# Replacements in a nanobody against a Treponema BrnT toxin

The target is a BrnT family toxin from Treponema.

Target sequence: MGKTVIHGNFEWDSDKAETNKKKHGIAFEEILPMFYSPLFWEQLDTAHSTAEETRYWGIARINGFVVVVCNYMEKKRIRIISARISTKEEERRYEEWCKQFYR

Starting nanobody, numbered sequentially rather than by an antibody scheme: QVQLQESGGGLVQAGDSLRLSCAASGRSISNSRMGWFRQAPGKEREFVAASRIFNYITDSVKGRFTISRNNAKNTVYLQMNSLKPEDTAVYYCVAAVPPEGATSINDLSEVYWGQGTQVTVSS

Modelled complex:
């Protein structure tokens, strides 16, 4: 386990951020704007949530890619666990869902 | 099955304040992202504010509008201060509510819209 990196309203483990960048090509600090996107939506991750830790999948388009982030609230900050490029199916569903807002 | 009912719209003078309310029924909104969109005549619908973990306010109204929620009352609010004629629009409440039994990102939230409430700001 690395050190907790604090970046404004966000935090993450330094080793997980490095592993995530190697595996997925995403630096956590580059995707933070997605949380403020008007089309950012979070979905409760019932499979990975516990009574002590409510986890979410967040999804939005950022820098030309649809990104899926796994996160939870740690006191006053969002703790980022992982971030990856969406699958083609996830992107298709996300784009279809977005159309509901601009019809 | 979620129903959203807005209230608090009306005709006001520039500089006035209004508070919009959106009451949800059918399901709890405590795990849902709630927000506000608006649509001015002849324009596309635009995002105004959202609330869940953090509040987000679009740049054009930042410092004048505030979003808040009361999960116990199943209600979200939009406080609009220092209103300008440019804020004239129909304001829509929106909720993204996870489907029953959602277990993955492929079970994206269902989107529910209110009927809209007219806000008119005269010079």
């Amino acid at each position: 386990m690395g050190k907790t990196v604090i970046h404004g309203n966000f935090e993450w483990d330094s080793d997980k951020a490095e592993t995530n960048k190697k595996k997925h090509g995403i630096a956590f600090e580059e995707i933070l704007p997605m949380f403020y996107s008007p089309l950012f939506w979070e979905q409760l991750d019932t499979a990975h949530s516990t009574a002590e830790e409510t986890r979410y999948w967040g999804i939005a388009r950022i820098n030309g890619f649809v990104v899926v982030v796994c996160n939870y609230m740690e006191k006053k900050r969002i703790r980022i666990i992982s971030a990856r490029i969406s699958t083609k199916e996830e992107e298709r569903r996300y784009e279809e869902w977005c159309k509901q807002f601009y019809r | 099955q979620v129903q959203l009912q807005e209230s608090g719209g009306g005709l006001v003078q520039a500089g006035d304040s209004l508070r919009l309310s959106c009451a949800a029924s059918g399901r709890s909104i405590s795990n849902s992202r709630m927000g506000w969109f608006r649509q001015a005549p002849g324009k596309e619908r635009e995002f105004v504010a959202a609330s869940r973990i953090f509040n987000y306010i679009t740049d054009s109204v930042k410092g004048r509008f505030t979003i808040s929620r009361n999960n116990a009352k199943n209600t979200v609010y939009l406080q609009m201060n220092s209103l300008k004629p440019e804020d004239t629009a129909v304001y829509y409440c929106v909720a993204a509510v996870p489907p029953e039994g959602a277990t993955s990102i492929n079970d994206l939230s269902e989107v529910y819209w209110g009927q809209g409430t007219q806000v008119t700001v005269s010079s």

All structures and binding changes here are computed predictions, not experimental observations.

## Step 1: S to D at position 28

The binder's S28, in CDR1, makes no lasting contact with the target. What is the call on aspartate: keep, cut, or indifferent?

Prediction: Indifferent; modelled binding is about flat, and S28 stays. D28 does not engage the target either, so its charge probably has little to act on.

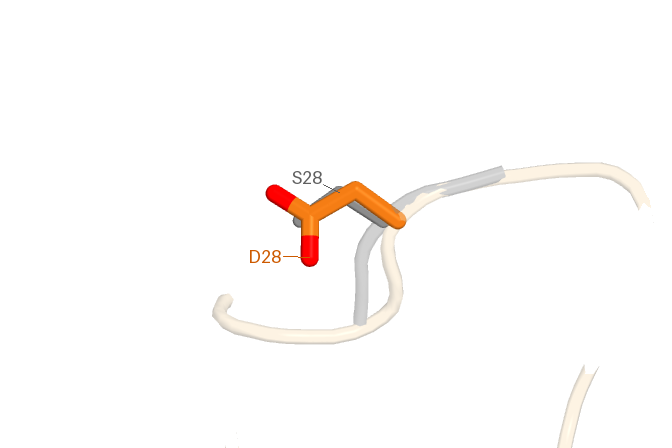
S to D at position 28, old side chain gray and new orange; target residues, blue in other close-ups, are too distant to draw. Each close-up shows one of several predicted models, with close polar atoms joined by dashes; only those that persist from model to model count as bonds in the text.

## Step 2: A to S at position 102, S to P at position 109

In CDR3, A102 has a backbone hydrogen bond to target T46, and S109 has one to target W97. Do these replacements compromise binding?

Prediction: No, computed binding improves, and both enter the working design. S102 hydrogen-bonds to target Q43. P109 keeps the backbone bond and rests against target W41 and W97, while binder P98 also meets W41. Proline's nonpolar ring may suit the tryptophans and stiffen the loop, though neither replacement is tested alone.

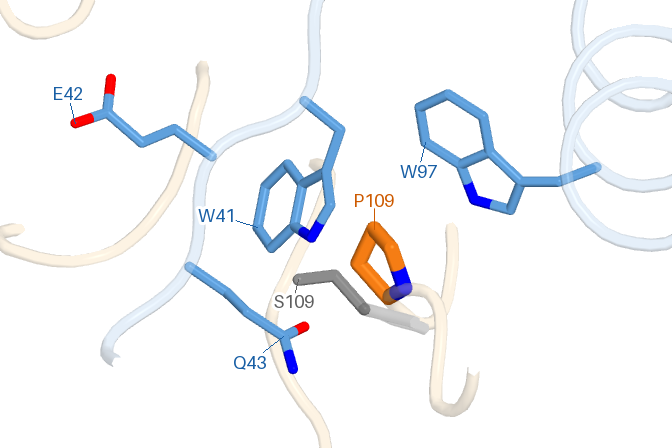
S to P at position 109, with target W41, E42, Q43 and W97.

## Step 3: Y to V at position 56

Y56, in CDR2, lies against target Y36 and P38. Could you say whether valine is a favourable change?

Prediction: Yes, favourable in the model, and V56 is carried forward. It touches only Y36, while binder N106 gains a backbone hydrogen bond to target R93. A compact hydrophobic group seems sufficient here, but the contacts do not clearly explain the gain.

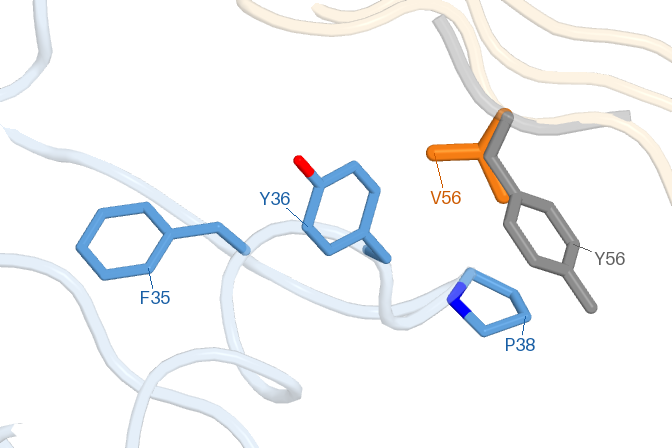
Y to V at position 56, with target F35, Y36 and P38.

## Step 4: R to H at position 33, I to T at 53, S to K at 102, P to N at 109

Binder R33 bonds to the backbone of target F40 and touches W41, while I53 meets target E42, Y72, E74 and I78. S102 bonds to target Q43, and P109 sits against the target's tryptophans. Is this set enhancing, neutral, or detrimental?

Prediction: Detrimental to computed affinity, so it is dropped. H33 and T53 hydrogen-bond to target E42, and N109 to target W41, but K102 finds no partner. Binder A96 and P98 leave W41, and position 109 retains only its backbone bond with W97. The new polar contacts may not repay the lost packing.

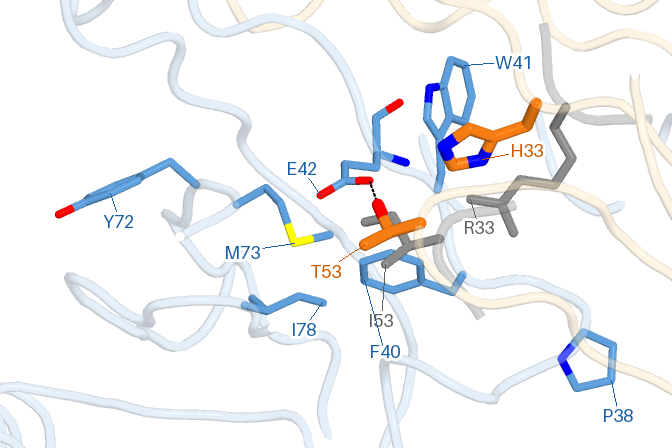
R to H at position 33 and I to T at 53, with target F40, W41, E42 and I78.

## Step 5: N to T at position 106, L to M at position 108

Binder N106 has a backbone hydrogen bond to target R93, and L108 leans on R93, Y94 and W97 in a target helix. Keep, cut, or indifferent?

Prediction: Keep; expected binding improves. T106 preserves the bond and adds packing against target E90 and R93, M108 keeps leucine's partners, and binder R33 gains a bond to the target's P38 backbone. Threonine's methyl group and methionine's flexibility may fit the helix better, though their shares are unknown.

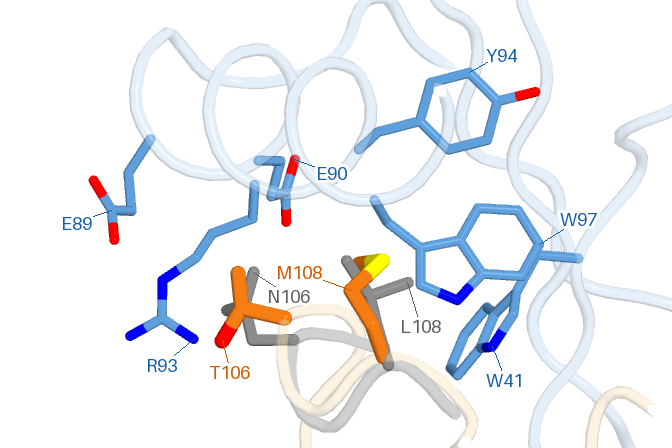
L to M at position 108 and N to T at 106, with target E90, R93, Y94 and W97.

## Step 6: R to N at position 33

R33, in CDR1, bonds to the target backbone at S37 and P38 and rests on F40. Does asparagine compromise binding relative to the working design?

Prediction: Yes, modelled binding weakens, and R33 stays. N33 turns to target W41 and the backbone of E42, and binder I53 gains a backbone bond to E42. In this setting, these contacts apparently fail to replace those of the longer arginine.

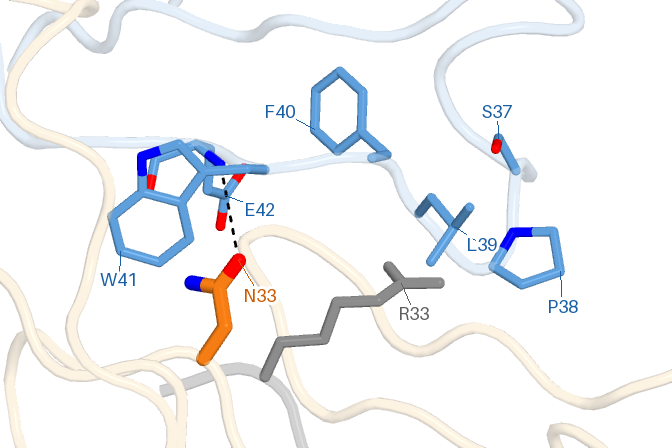
R to N at position 33, with target S37 through E42.

## Step 7: I to L at position 29

I29, also in CDR1, has no stable partner on the target. Would leucine be favourable?

Prediction: Neutral, neither helping nor harming computed binding appreciably, so I29 remains. L29 also stays off the target, which probably explains the indifference. Binder R33 loses its bond to target P38 at no evident cost.

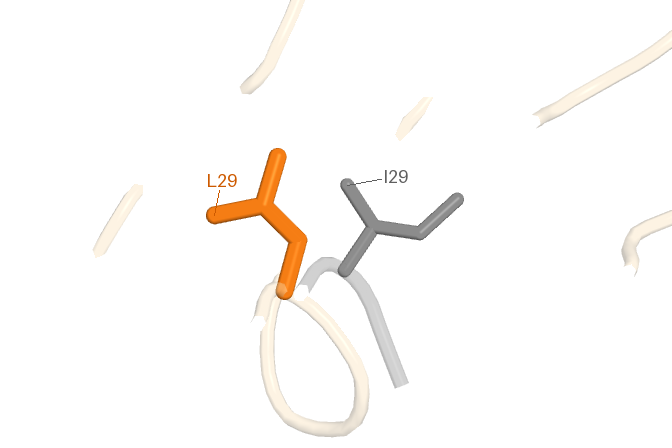
I to L at position 29, with no target residue near enough to draw.

## Step 8: R to K at position 33, P to R at position 109

Binder R33 bonds to target S37 and P38 and touches F40, while P109 nestles against target W41 and W97. How would you classify the effect on affinity?

Prediction: Strongly detrimental in the model, and both are discarded. K33 bonds to the target backbone at S37, P38 and F40, and binder M108 reaches target I59, but R109 keeps only the backbone bond to W97. Losing proline's fit against the tryptophans is a plausible cause, although lysine may contribute.

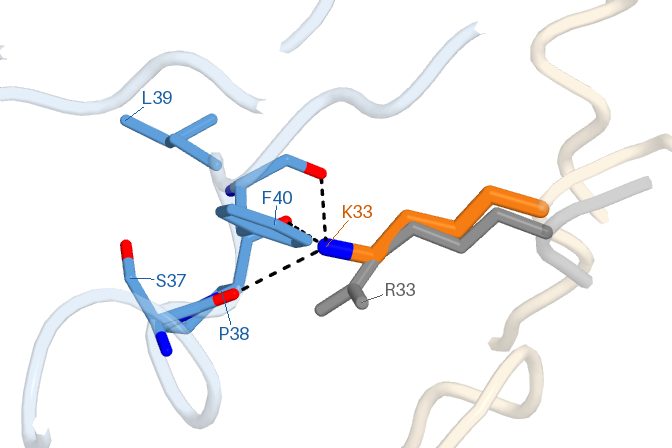
R to K at position 33, with target S37, P38, L39 and F40.

## Step 9: R to N at position 52, A to I at 96, S to Q at 102, I to M at 105

Binder R52 forms salt bridges with target E42 and E74, A96 grazes target W97, and S102 bonds to target Q43. I105 sits among target W41, W57, I59 and E90. What is the call: keep, cut, or indifferent?

Prediction: Keep all four; computed binding improves, even though N52 gives up the salt bridges and only brushes target F40. I96 packs against target W97 and F101, and Q102 bonds to target Q43 and T46. M105 retains isoleucine's partners and extends to target Q43, G58 and V68. Fuller hydrophobic packing may outweigh the lost charge pairs, but no single replacement can take the credit.

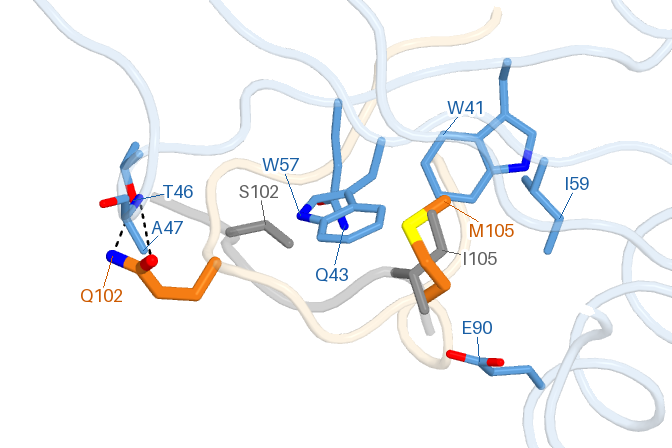
I to M at position 105 and S to Q at 102, with target W41, Q43, T46, W57, I59 and E90.

## Step 10: E to D at position 110

E110 lies in CDR3 but holds no persistent contact with the target. Does shortening it compromise binding?

Prediction: No, modelled binding roughly matches the working design, which keeps E110. D110 carries the same charge and is equally unengaged, so the interface probably changes little.

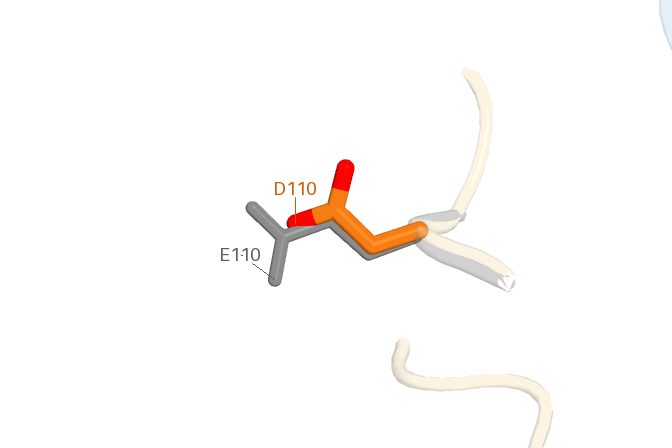
E to D at position 110, with no target residue within drawing range.

## Step 11: G to E at position 101, S to E at position 104

Binder G101 skims target T46, and S104 makes a backbone hydrogen bond to target Q43. Could you say whether glutamates here are favourable?

Prediction: No, unfavourable for expected binding, and neither is adopted. Both lack a regular target partner, and the bond from position 104 disappears. Nearby contacts rearrange, with binder I96 and P98 meeting target W41 as M105 leaves it. Larger, charged residues may distort this stretch of CDR3.

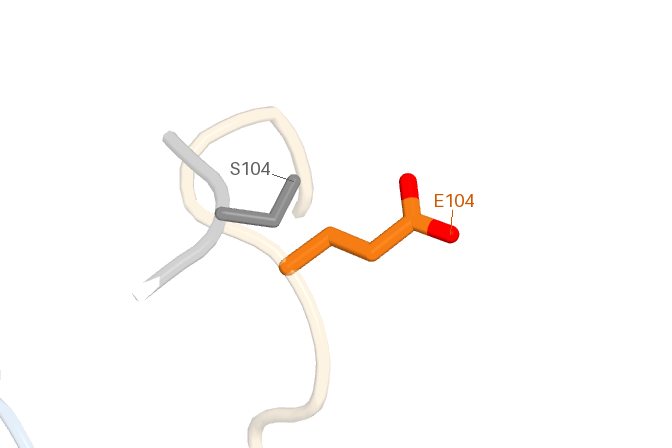
S to E at position 104, with no target residue close enough to show.

## Step 12: V to Q at position 56, S to A at 104, T to W at 106, M to Y at 108

Binder V56 touches target Y36, and S104 bonds to target Q43. T106 meets target E89, E90 and R93, while M108 lies against target W41, R93, Y94 and W97. Enhancing, neutral, or detrimental?

Prediction: Detrimental to computed affinity by a wide margin, so the set is rejected. Yet Q56 bonds to the target backbone from F35 to S37, W106 reaches target W57, G58, I59 and V68, and A104 and Y108 keep the existing partners. Contacts alone do not explain the result. W106 may compete with binder M105, which uses that same patch and loses target W41, and Y108 may be too bulky.

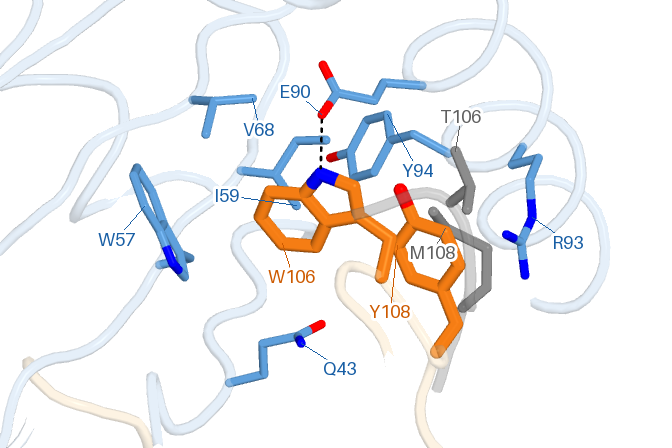
T to W at position 106 and M to Y at 108, with target W57, I59, V68, E90, R93 and Y94.

## Step 13: M to F at position 108

Binder M108 sits between the target's strand residue W41 and its helix residues R93, Y94 and W97. Is phenylalanine a keep, a cut, or indifferent?

Prediction: Cut; modelled binding worsens sharply. F108 keeps those partners and adds target I59, but binder M105 loses target W41 and P98 shifts from target Q43 to W41. A rigid ring seems to disturb a space that accommodates leucine or methionine, which would also fit the tyrosine result.

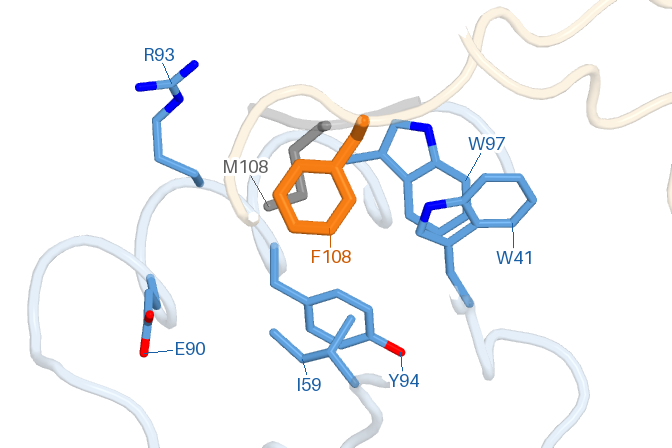
M to F at position 108, with target W41, I59, R93, Y94 and W97.

## Step 14: F to K at position 54

F54, in CDR2, is surrounded by target N9, F10, F35, Y36 and I78. Does lysine compromise binding?

Prediction: Yes, computed binding suffers, and F54 is retained. K54 reaches only N9 and Y36, and binder R33 loses its packing with target P38. A slender, charged side chain is probably a poor substitute for a ring in this largely hydrophobic patch.

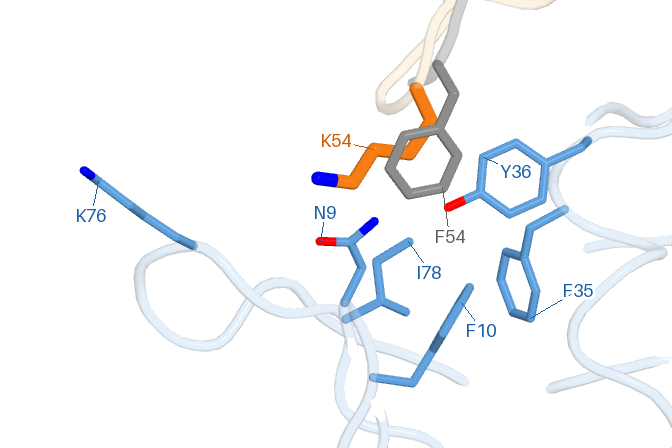
F to K at position 54, with target N9, F10, F35, Y36 and I78.

## Step 15: I to R at position 96, P to N at position 109

Binder I96 presses against target W97 and F101, and P109 against target W41 and W97. Is this pair of replacements favourable?

Prediction: No, highly unfavourable in the model, and both are dropped. The packing partners remain, and R96 adds a hydrogen bond to the target's F40 backbone, N109 one to W41. Binder R33, however, abandons target S37 and P38 for a salt bridge with E42. That shift, or the cost of burying polar groups among aromatic rings, may outweigh the new bonds.

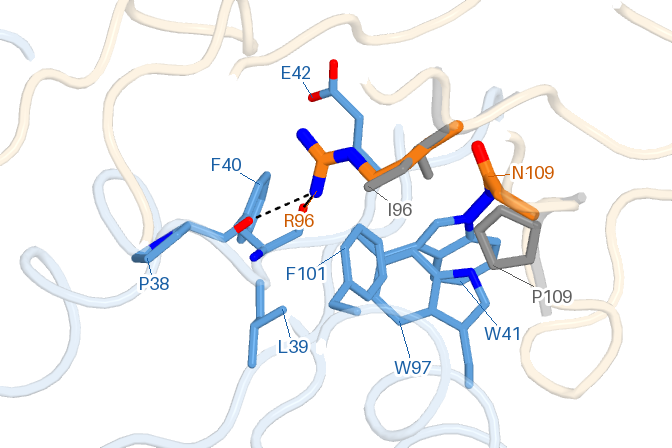
I to R at position 96 and P to N at 109, with target F40, W41, W97 and F101.

## Step 16: R to N at position 33

Binder R33 now bonds to the target backbone at S37, P38 and F40 and packs against P38. The working design has taken on four replacements since step 6. In this setting, is asparagine enhancing, neutral, or detrimental?

Prediction: Enhancing for computed affinity, and N33 is carried forward. It bonds to the target's F40 backbone, while binder N52 gains a bond to the P38 backbone and I53 settles against F40. The reversal from step 6 shows that context matters. With asparagine now at position 52, a shorter residue at 33 may let the two share this target loop.

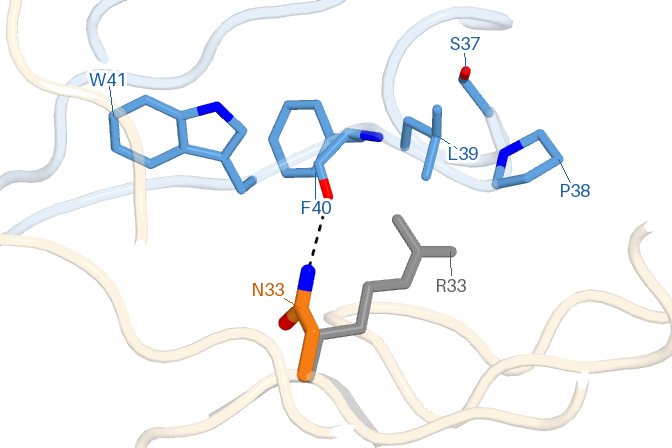
R to N at position 33, with target S37 through W41.

## Step 17: M to F at position 108, P to N at position 109

Binder M108 and P109 both contact target W41 and W97, and M108 also meets R93 and Y94. Keep, cut, or indifferent?

Prediction: Cut; expected binding is much weaker. F108 again reaches target I59, and N109 bonds to target Q43 but holds W97 only by its backbone bond. Binder R45 loses its bonds to target Q100 and F101, and N52 its bond to P38. Phenylalanine alone is costly in step 13 and may account for much of this, leaving asparagine's share uncertain.

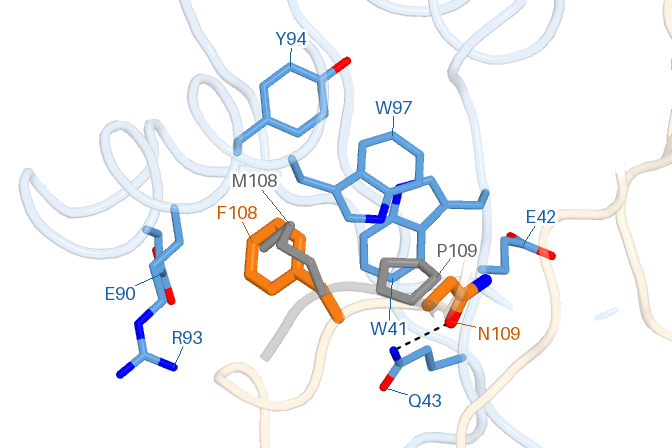
M to F at position 108 and P to N at 109, with target W41, Q43, R93, Y94 and W97.

## Step 18: T to S at position 106, D to E at position 107

Binder T106 rests on target E89 and E90 with a backbone bond to R93, while D107 only grazes target W41 and R93. Do these replacements compromise binding?

Prediction: Yes, modelled binding falls, and the working design is unchanged. S106 keeps the bond but loses the packing, and E107 is as marginal as aspartate. Binder P98 and M105 also lose target Q43 and G58, respectively. The missing threonine methyl is a likely factor, though it is not isolated.

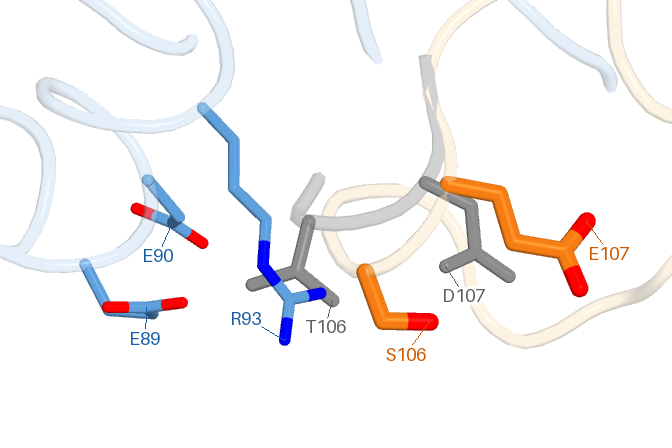
T to S at position 106 and D to E at 107, with target E89, E90 and R93.

## Step 19: N to R at position 52

Binder N52 hydrogen-bonds to the backbone of target P38. Could you say whether restoring the original arginine is favourable?

Prediction: No, unfavourable for computed binding, so N52 stays. R52 bonds to the target backbone at F35, S37 and P38 without recovering its earlier salt bridges, and binder I53 loses target F40. Alongside N33, the smaller, neutral residue seems to fit better.

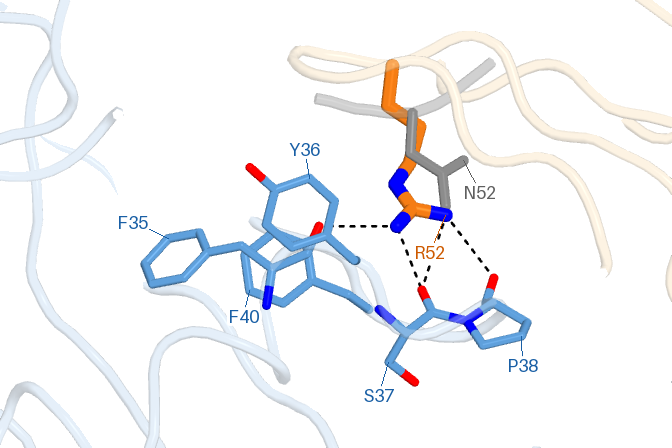
N to R at position 52, with target F35, Y36, S37, P38 and F40.

## Which design comes out best?

The working design from step 16 is predicted to bind far better than the starting nanobody, with a confidently modelled interface. Its new residues are N33, N52, V56, I96, Q102, M105, T106, M108 and P109.

Final sequence: QVQLQESGGGLVQAGDSLRLSCAASGRSISNSNMGWFRQAPGKEREFVAASNIFNVITDSVKGRFTISRNNAKNTVYLQMNSLKPEDTAVYYCVAIVPPEGQTSMTDMPEVYWGQGTQVTVSS

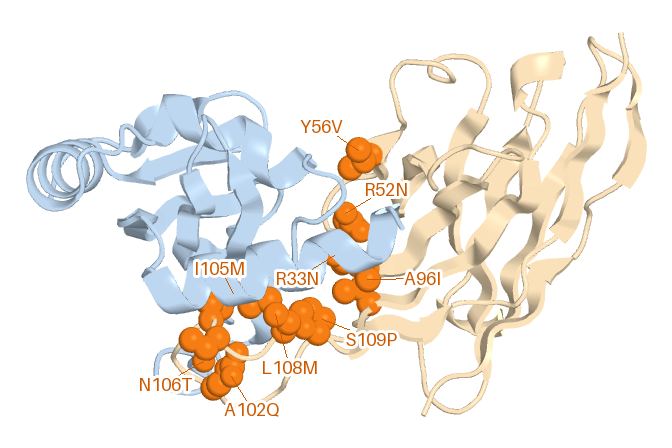
The final complex, with the target pale blue, the binder pale orange and side chains that differ from the start as orange spheres.

## What does this target want from a binder?

The predictions favour nonpolar, nonaromatic CDR3 side chains against the target's aromatic surface. Binder I96, M108 and P109 gather around target W97, M105 reaches toward target W57, I59 and V68, and T106 rests on the helix. Several of these arrive together, so their individual worth is inferred. Binder F37, V111 and W113 cover target F101, though no step tests them.

In CDR2, the predictions favour aromatic F54 for the patch around target F10 and F35, and compact V56 beside target Y36. The target backbone at P38 and F40 appears best served by short, neutral hydrogen-bonders at binder positions 52 and 33, with N33 helping only in the later design that includes N52.

The model argues against an aromatic ring at binder position 108 and lysine at 54. On the weaker evidence of combined replacements, it also disfavours arginine at 96, asparagine or arginine at 109, and glutamates at 101 and 104. The replacements tried at 28, 29 and 110 offer little. Extra hydrogen bonds or contacts do not by themselves improve predicted binding, particularly when neighbouring packing is lost.